Q: How can an antibody grip a mostly helical site where lysine and arginine sit among aromatic and aliphatic side chains, so that covering the greasy patches also takes water away from charges? The target is a bacterial putative transcriptional regulator with C-terminal CBS domains, possibly just one domain of it.

Target sequence: MTNSTVQIVNQNIKNYRIANGLTQEKLADLCNISRDYISEIERGKKFPSLKRLFVIAEAMGIEAYKLLM

Starting Fv: VH: EVQLVESGGGLVQPGGSLRLSCAASGFTFKKYFMNWVRQAPGKGLEWVGEISPGPNTPTTHYAESVKGRFTISRDDSKNSLYLQMNSLKTEDTAVYYCARENGDSSEFSDEEEKKGPWGQGTTVTVSS VL: DIVMTQTPLSLSVTPGQPASISCKSSQSLLGLDGKNYLNWVLQKPGQSPQRLIYEASNRDSGVPDRFSGSGSGTDFTLKISRVEAEDVGVYYCMQNLLTTTFGQGTKLEIK

Predicted structure:
């Protein structure tokens, strides 16, 4: 997995979250994870598992593949 | 102490229905993917399905052998996992286990990651 | 579905000797996060399954360090440096990248 792939996914999570009008705290609640974890993902400090990525996408009402584009 | 306890097994005729429960304790149940796994007499382990943590409608996945007949659900307020089994067949005879999936290591402590609990199992017998 | 193939399916070992079990997956188990979604599970006679290894090489709490897991992608190995009587049972590899599938199991016996 390349750094560019990680950066794309993490930036897309942030962009789609903002587009859905969600705070980091609200997205974290919908995913049953900590707000700190969402923040660390968006800042590129952590990267979710494939299964966790699907949960995040579902919480935002999008198909998971869109987070990879 | 992390524990998973299955219940609800029994004898049922082909075509019947049965609902299994798995009571969880000692960990933050709502944050974990949960699995059902079964083992037919004298056979290996077979995954039945999983349920995600998540929003209003958790995502589920099923083995082809049970798809359309089995439904996994969870009640996070009761720390409970369920398996609804409909249209049961004799080949569904097995010990059914619930198992907690490991969490995302970035979200969970090393101590939680090093625990992979399985229940003791509950026996389902589908026979005429 | 990702097919998991274990070899050997049966293994008879003299106590104190090493044992090695191979597991091959039909698809890479390397996730986007750089982790291998491969686990080793032991079922001792008359007991529920217990996980030994997660993410290919991480030992669960309480698992002796004579157990080690290695491998990446599609090829994985569980090694027991010195087999003890309590190690008897059936060993399964298990992938959990997205869905879950088990290998056929490897029965370990003491000879």
């Amino acid at each position: 997995m390349t750094n560019s792939t990680v950066q794309i996914v993490n930036q897309n999570i942030k962009n789609y979250r903002i587009a859905n009008g969600l705070t980091q705290e609200k997205l974290a609640d919908l995913c049953n994870i900590s707000r700190d974890y969402i923040s660390e993902i968006e800042r590129g400090k952590k990267f979710p598992s494939l299964k966790r990525l699907f949960v995040i996408a579902e919480a935002m009402g999008i198909e998971a593949y869109k987070l990879l584009m | 102490e992390v524990q998973l306890v299955e219940s609800g097994g029994g004898l049922v005729q082909p075509g019947g229905s049965l609902r299994l429960s798995c009571a969880a304790s000692g960990f933050t149940f709502k944050k974990y993917f949960m699995n059902w796994v079964r083992q037919a007499p004298g056979k290996g382990l077979e995954w039945v399905g999983e349920i995600s943590p998540g929003p209003n409608t958790p995502t589920t996945h099923y083995a082809e052998s049970v798809k359309g007949r089995f439904t996994i659900s969870r009640d996070d307020s009761k720390n409970s996992l369920y398996l609804q089994m409909n249209s049961l067949k004799t080949e569904d005879t097995a010990v059914y286990y619930c198992a907690r999936e490991n969490g995302d290591s970035s979200e969970f402590s090393d101590e939680e990651e090093k625990k992979g609990p399985w229940g003791q199992g509950t026996t389902v017998t589908v026979s005429s | 579905d990702i097919v998991m193939t274990q070899t050997p399916l049966s293994l008879s070992v003299t106590p104190g000797q090493p044992a090695s079990i191979s597991c091959k997956s039909s698809q890479s188990l390397l996730g986007l996060d750089g982790k291998n979604y491969l686990n080793w599970v032991l079922q001792k006679p008359g007991q529920s399954p217990q996980r030994l290894i997660y993410e290919a090489s991480n030992r669960d709490s309480g698992v002796p360090d004579r157990f080690s897991g290695s491998g990446s992608g599609t090829d994985f190995t569980l090694k027991i440096s010195r087999v003890e009587a309590e190690d008897v049972g059936v060993y399964y590899c298990m992938q959990n990248l997205l869905t879950t599938t088990f290998g056929q199991g490897t029965k370990l016996e003491i000879k």

A: Buried charges generally need partners, and nonpolar surfaces need a close fit. All structures and outcomes here are computed, with a prediction rather than an experiment settling each comparison. H: and L: mark the antibody's heavy and light chains, and unprefixed residues are the target's. Numbering runs sequentially along each chain. The baseline is the best design so far.

Q: What happens with H:D104G, H:E107F and L:L32F?

A: The variant ranks lower than the start. In CDR-L1, phenylalanine keeps leucine's contacts with M1 and F47 and adds L50 and L68. However, CDR-H3 loses hydrogen bonds from H:104 to Y37, H:107 to S34 and H:S106 to K46, which may outweigh the added packing.

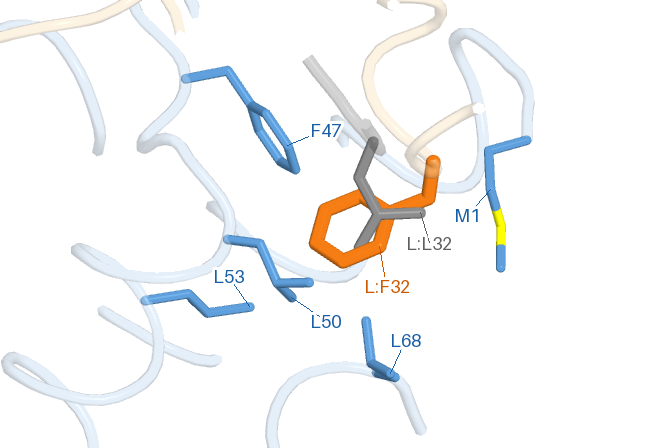
L:L32F near M1, F47, L50 and L68, with the old side chain gray, the new one orange and target residues blue. In every panel, a dashed line is a polar contact in that particular model; the text goes by what most predictions agree on, which may be fewer bonds.

Q: And L:D33N alone?

A: It comes out ahead in the prediction and becomes the baseline. This CDR-L1 residue rests against F47 before and after, while L:L98 trades a backbone hydrogen bond to K51 for packing. The contacts don't clearly explain the gain, though a neutral amide may be easier to bury beside an aromatic ring than a carboxylate.

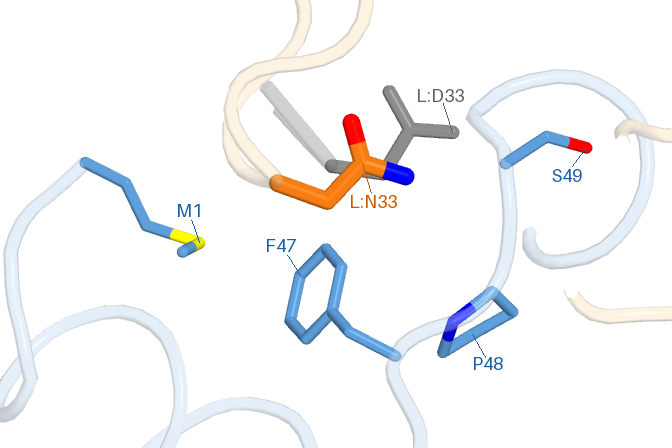
L:D33N beside F47, P48 and S49.

Q: What about H:G54F with L:L98T?

A: That pair ranks far lower. The CDR-H2 glycine only grazes L30 and N32, whereas phenylalanine reaches V55, E58 and A59. In CDR-L3, the smaller, more polar threonine gives up most of leucine's contact with L50, K51 and F54. Either change could be responsible.

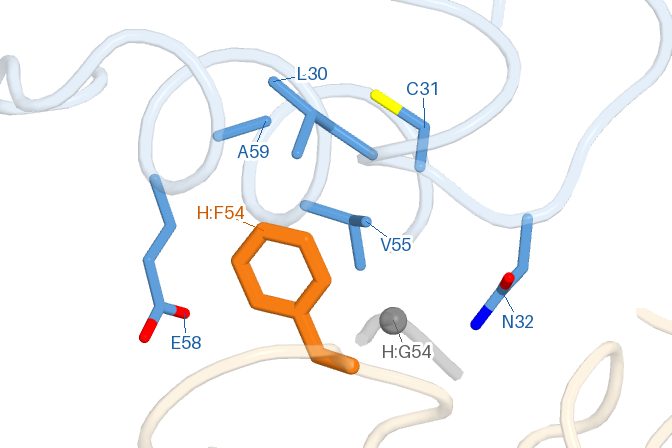
H:G54F with L30, N32, V55, E58 and A59.

Q: How do H:F33D, H:G54L and H:E107D fare?

A: They come out far behind. In the baseline, H:F33 of CDR-H1 covers K51, R52 and V55, and H:E107 forms a salt bridge with R52. The variant cannot be placed reliably, so its contacts are unknown. Losing the ring, shortening the acid or replacing glycine could each contribute.

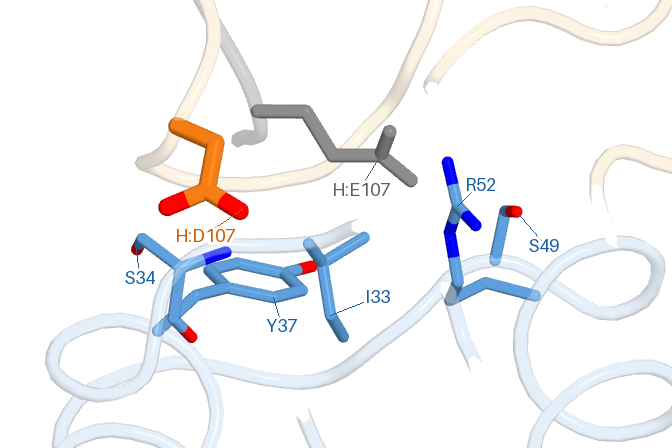
H:E107D near Y37 and R52, with the variant superimposed on the earlier design's pose.

Q: Suppose the changes are H:D104Q, L:L32Y and L:N96Y?

A: The design ranks lower. Where L:L32 touches T5 and F47, tyrosine lies against T5, V6, V9, P48 and L53 and hydrogen-bonds to the P48 backbone. H:Q104 makes fuller contact with S49, and L:96 still only brushes K51. Meanwhile K51 loses its salt bridge with H:E101 and its packing with L:L98, a plausible cost.

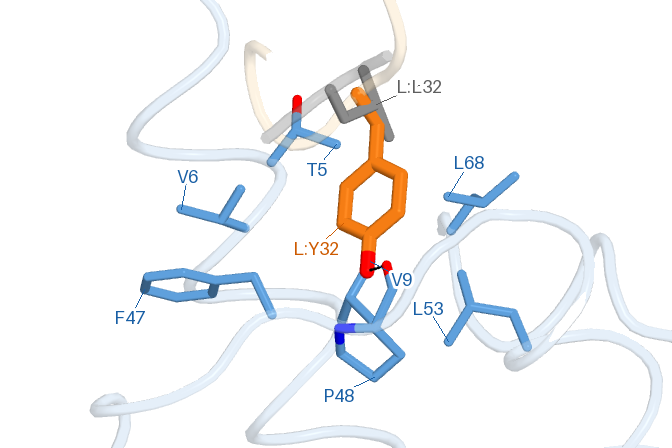
L:L32Y among T5, V6, V9, P48 and L53.

Q: What do H:N56G and H:S106G do?

A: They put the variant far behind, and the contacts say little about why. H:56 has no stable target contact either way, and H:106 keeps its backbone hydrogen bond to K46, although L:L98 slips off K51. The glycines might make CDR-H2 and CDR-H3 too flexible.

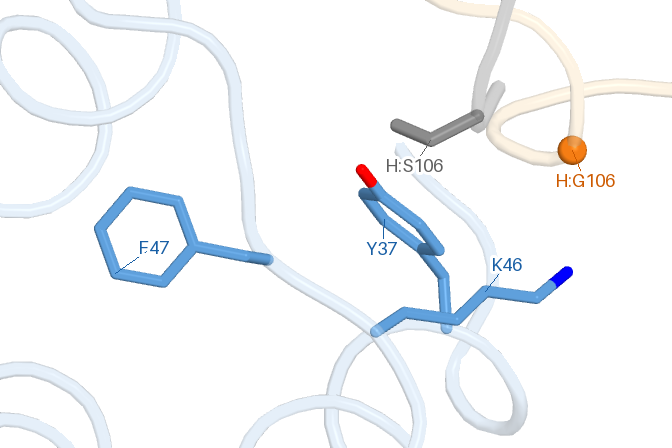
H:S106G beside Y37, K46 and F47.

Q: And H:K30E together with H:S106T?

A: This ranks far lower. In CDR-H1, glutamate retains little of lysine's contact with N32. Threonine leans against K46 but lacks serine's backbone hydrogen bond to it. H:E107 also exchanges its R52 salt bridge for contacts with I33 and S34, so poorer pairing with the basic residues may matter.

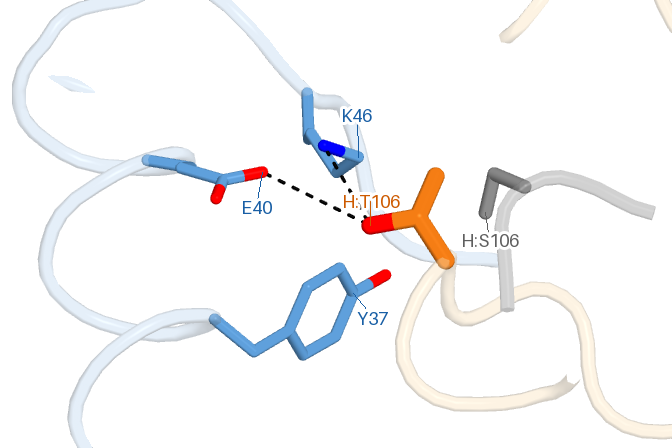
H:S106T near Y37, E40 and K46, with the old binder superimposed on the new pose.

Q: Where do H:S106E, H:E107Y and L:L32Y land?

A: Ahead in the prediction, and all three join the baseline. H:E106 keeps the backbone bond to K46, packs against that lysine and hydrogen-bonds to the F47 backbone. H:Y107 gives up the R52 salt bridge but keeps Y37, adding I33 and a bond to the S34 backbone. L:Y32 again covers the patch around V6, V9 and L53 and bonds to P48, while H:D104 gains contacts with S49 and R52. Tyrosine plausibly suits nonpolar patches edged by exposed backbone, but no change is isolated.

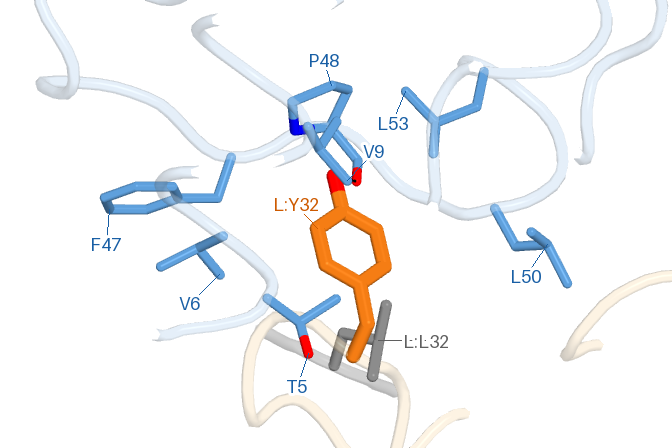
L:L32Y with T5, V6, V9, F47, P48 and L53.

Q: What if H:P55K accompanies the reversal H:E106S?

A: The two designs rank about level, so the baseline stays. Proline's packing against L30 gives way to a salt bridge with D29 and a backbone hydrogen bond with L30. Serine keeps only the backbone bond to K46. Gains and losses may cancel, or both may be small.

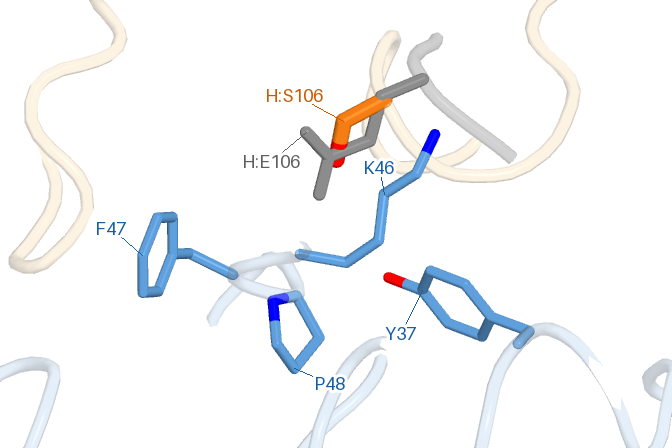
H:E106S beside K46, F47 and P48.

Q: How about H:G54D by itself?

A: It comes out far behind. Where glycine skims L30 and N32, aspartate puts a negative charge near E58. Elsewhere, H:D104 loses its R52 contacts and a hydrogen bond to S49. Repulsion may contribute, but variants with neutral replacements also rank far lower, so glycine's small size or backbone freedom could matter too.

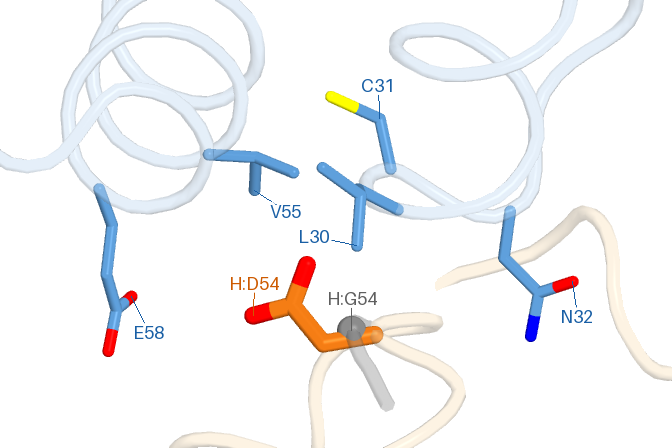
H:G54D near L30, N32, V55 and E58.

Q: And H:G54Y paired with H:D104F?

A: The prediction ranks it far lower. Tyrosine reaches E58 and A59 and bonds to the E58 backbone, but neighbouring H:P55 leaves L30. Phenylalanine finds no lasting contact to replace aspartate's hydrogen bonds to S49 and salt bridge with R52. Both changes are plausible costs.

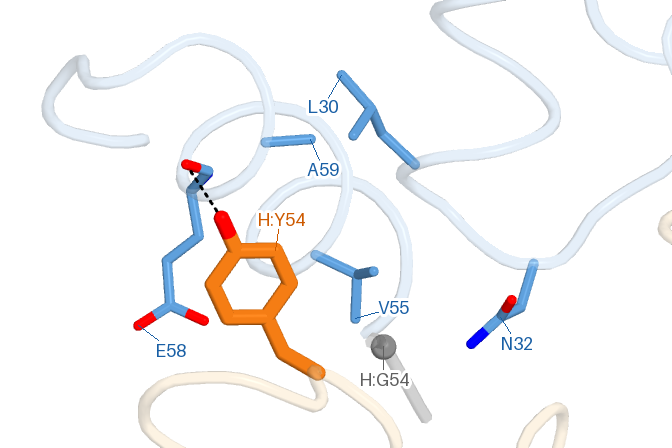
H:G54Y with L30, V55, E58 and A59.

Q: What comes of H:P55S and H:G103P?

A: This variant ranks higher, and both changes carry forward. H:S55 replaces packing against L30 with hydrogen bonds to its backbone; unlike proline, serine offers a backbone NH and a hydroxyl. H:P103 trades glycine's backbone bond to S49 for packing against K51 and may stiffen CDR-H3. The credit belongs to the pair.

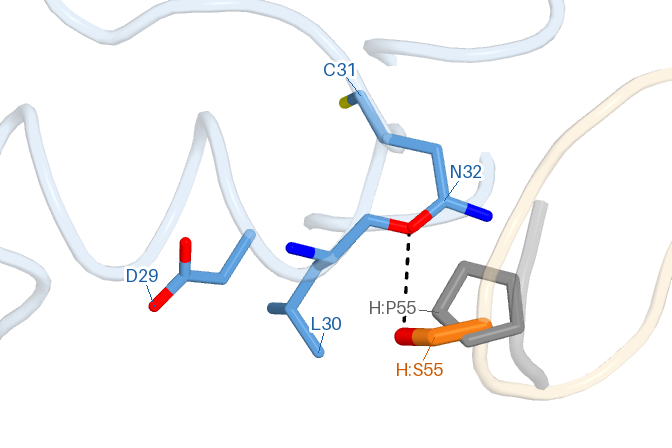
H:P55S beside D29, L30, C31 and N32.

Q: How does the combination of H:K30H, H:P53Y and L:G34I compare?

A: It falls far behind. Histidine preserves the N32 contact, H:53 switches from V55 to I33, and L:34 loses its faint touch on M1. CDR-H3 also loses H:E101's packing against K51 and H:Y107's bond to S34, suggesting a disturbance beyond the changed loops.

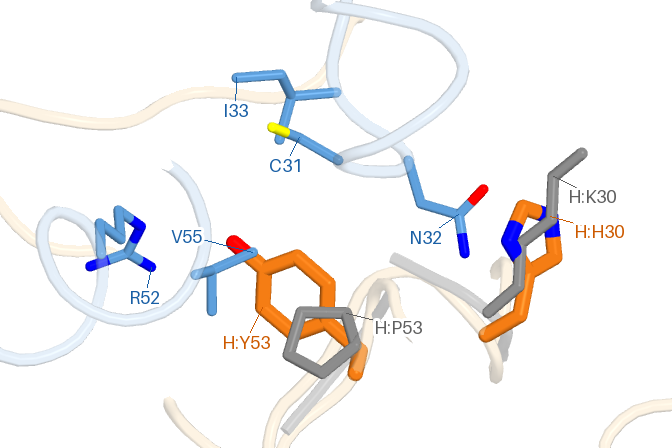
H:P53Y and H:K30H near N32, I33, R52 and V55.

Q: What about H:S52F with H:D104Q?

A: Together they rank far lower. Serine scarcely reaches V55, while phenylalanine lies against K51, F54 and V55. Glutamine, however, bonds to Y37 in place of aspartate's network with S49 and R52, and H:E101 loses packing against K51. Extra nonpolar contact apparently fails to compensate.

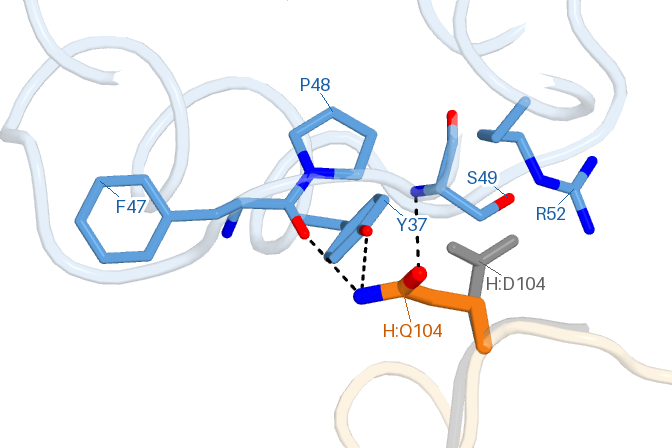
H:D104Q with Y37, S49 and R52.

Q: And H:F33E on its own?

A: It comes out far behind. A ring spanning K51, R52 and V55 becomes a carboxylate, and no reliable pose emerges, as in the variant containing H:F33D. Despite the nearby positive charges, this position seems to need nonpolar contact with valine and the hydrocarbon stems of lysine and arginine.

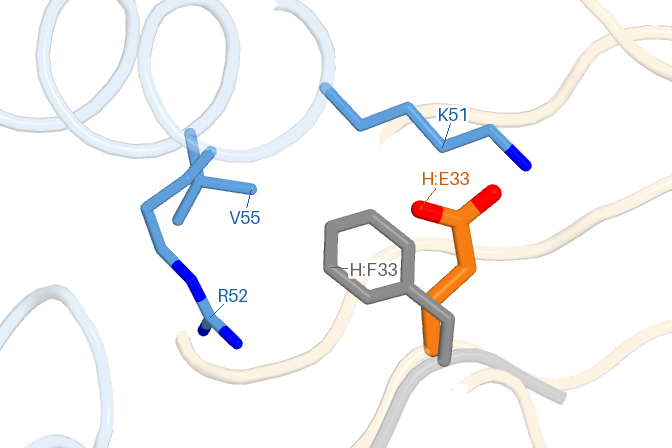
H:F33E near K51, R52 and V55, with the variant superimposed on the earlier design's pose.

Q: Which design is best overall?

A: The one carrying H:P55S, H:G103P, H:S106E, H:E107Y, L:L32Y and L:D33N. It ranks far higher than the start and has a confidently predicted interface, though whether it really binds is unknown.

Final Fv: VH: EVQLVESGGGLVQPGGSLRLSCAASGFTFKKYFMNWVRQAPGKGLEWVGEISPGSNTPTTHYAESVKGRFTISRDDSKNSLYLQMNSLKTEDTAVYYCARENPDSEYFSDEEEKKGPWGQGTTVTVSS VL: DIVMTQTPLSLSVTPGQPASISCKSSQSLLGYNGKNYLNWVLQKPGQSPQRLIYEASNRDSGVPDRFSGSGSGTDFTLKISRVEAEDVGVYYCMQNLLTTTFGQGTKLEIK

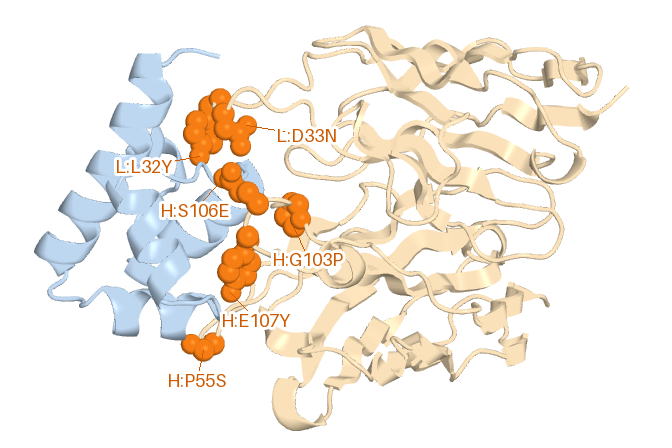
The whole final complex, with the target pale blue, the binder pale orange and side chains that differ from the start as orange spheres.

Q: So what does this target want from a binder?

A: The predictions favor meeting K51 and R52 with both charge and packing. The acids H:E50 and H:E101 pair with K51, and H:D104 pairs with R52 while bonding to S49. The H:F33 ring covers both basic residues, with H:P103 also against K51.

Around that centre, they favor tyrosines at L:32 and H:107, which combine packing with bonds to the target backbone, and a small hydrogen-bonding residue at H:55, although these preferences come from grouped changes. Neutral asparagine is preferred to aspartate at L:33 beside F47. L:L98 supplies nonpolar cover for L50 and F54, and H:106 holds K46 through its backbone as either glutamate or serine.

The clearest things to avoid are acids at H:33 and H:54. More tentatively, the predictions favor keeping H:G54 and H:D104, and avoiding added bulk that comes at the expense of CDR-H3's hydrogen bonds and salt bridges.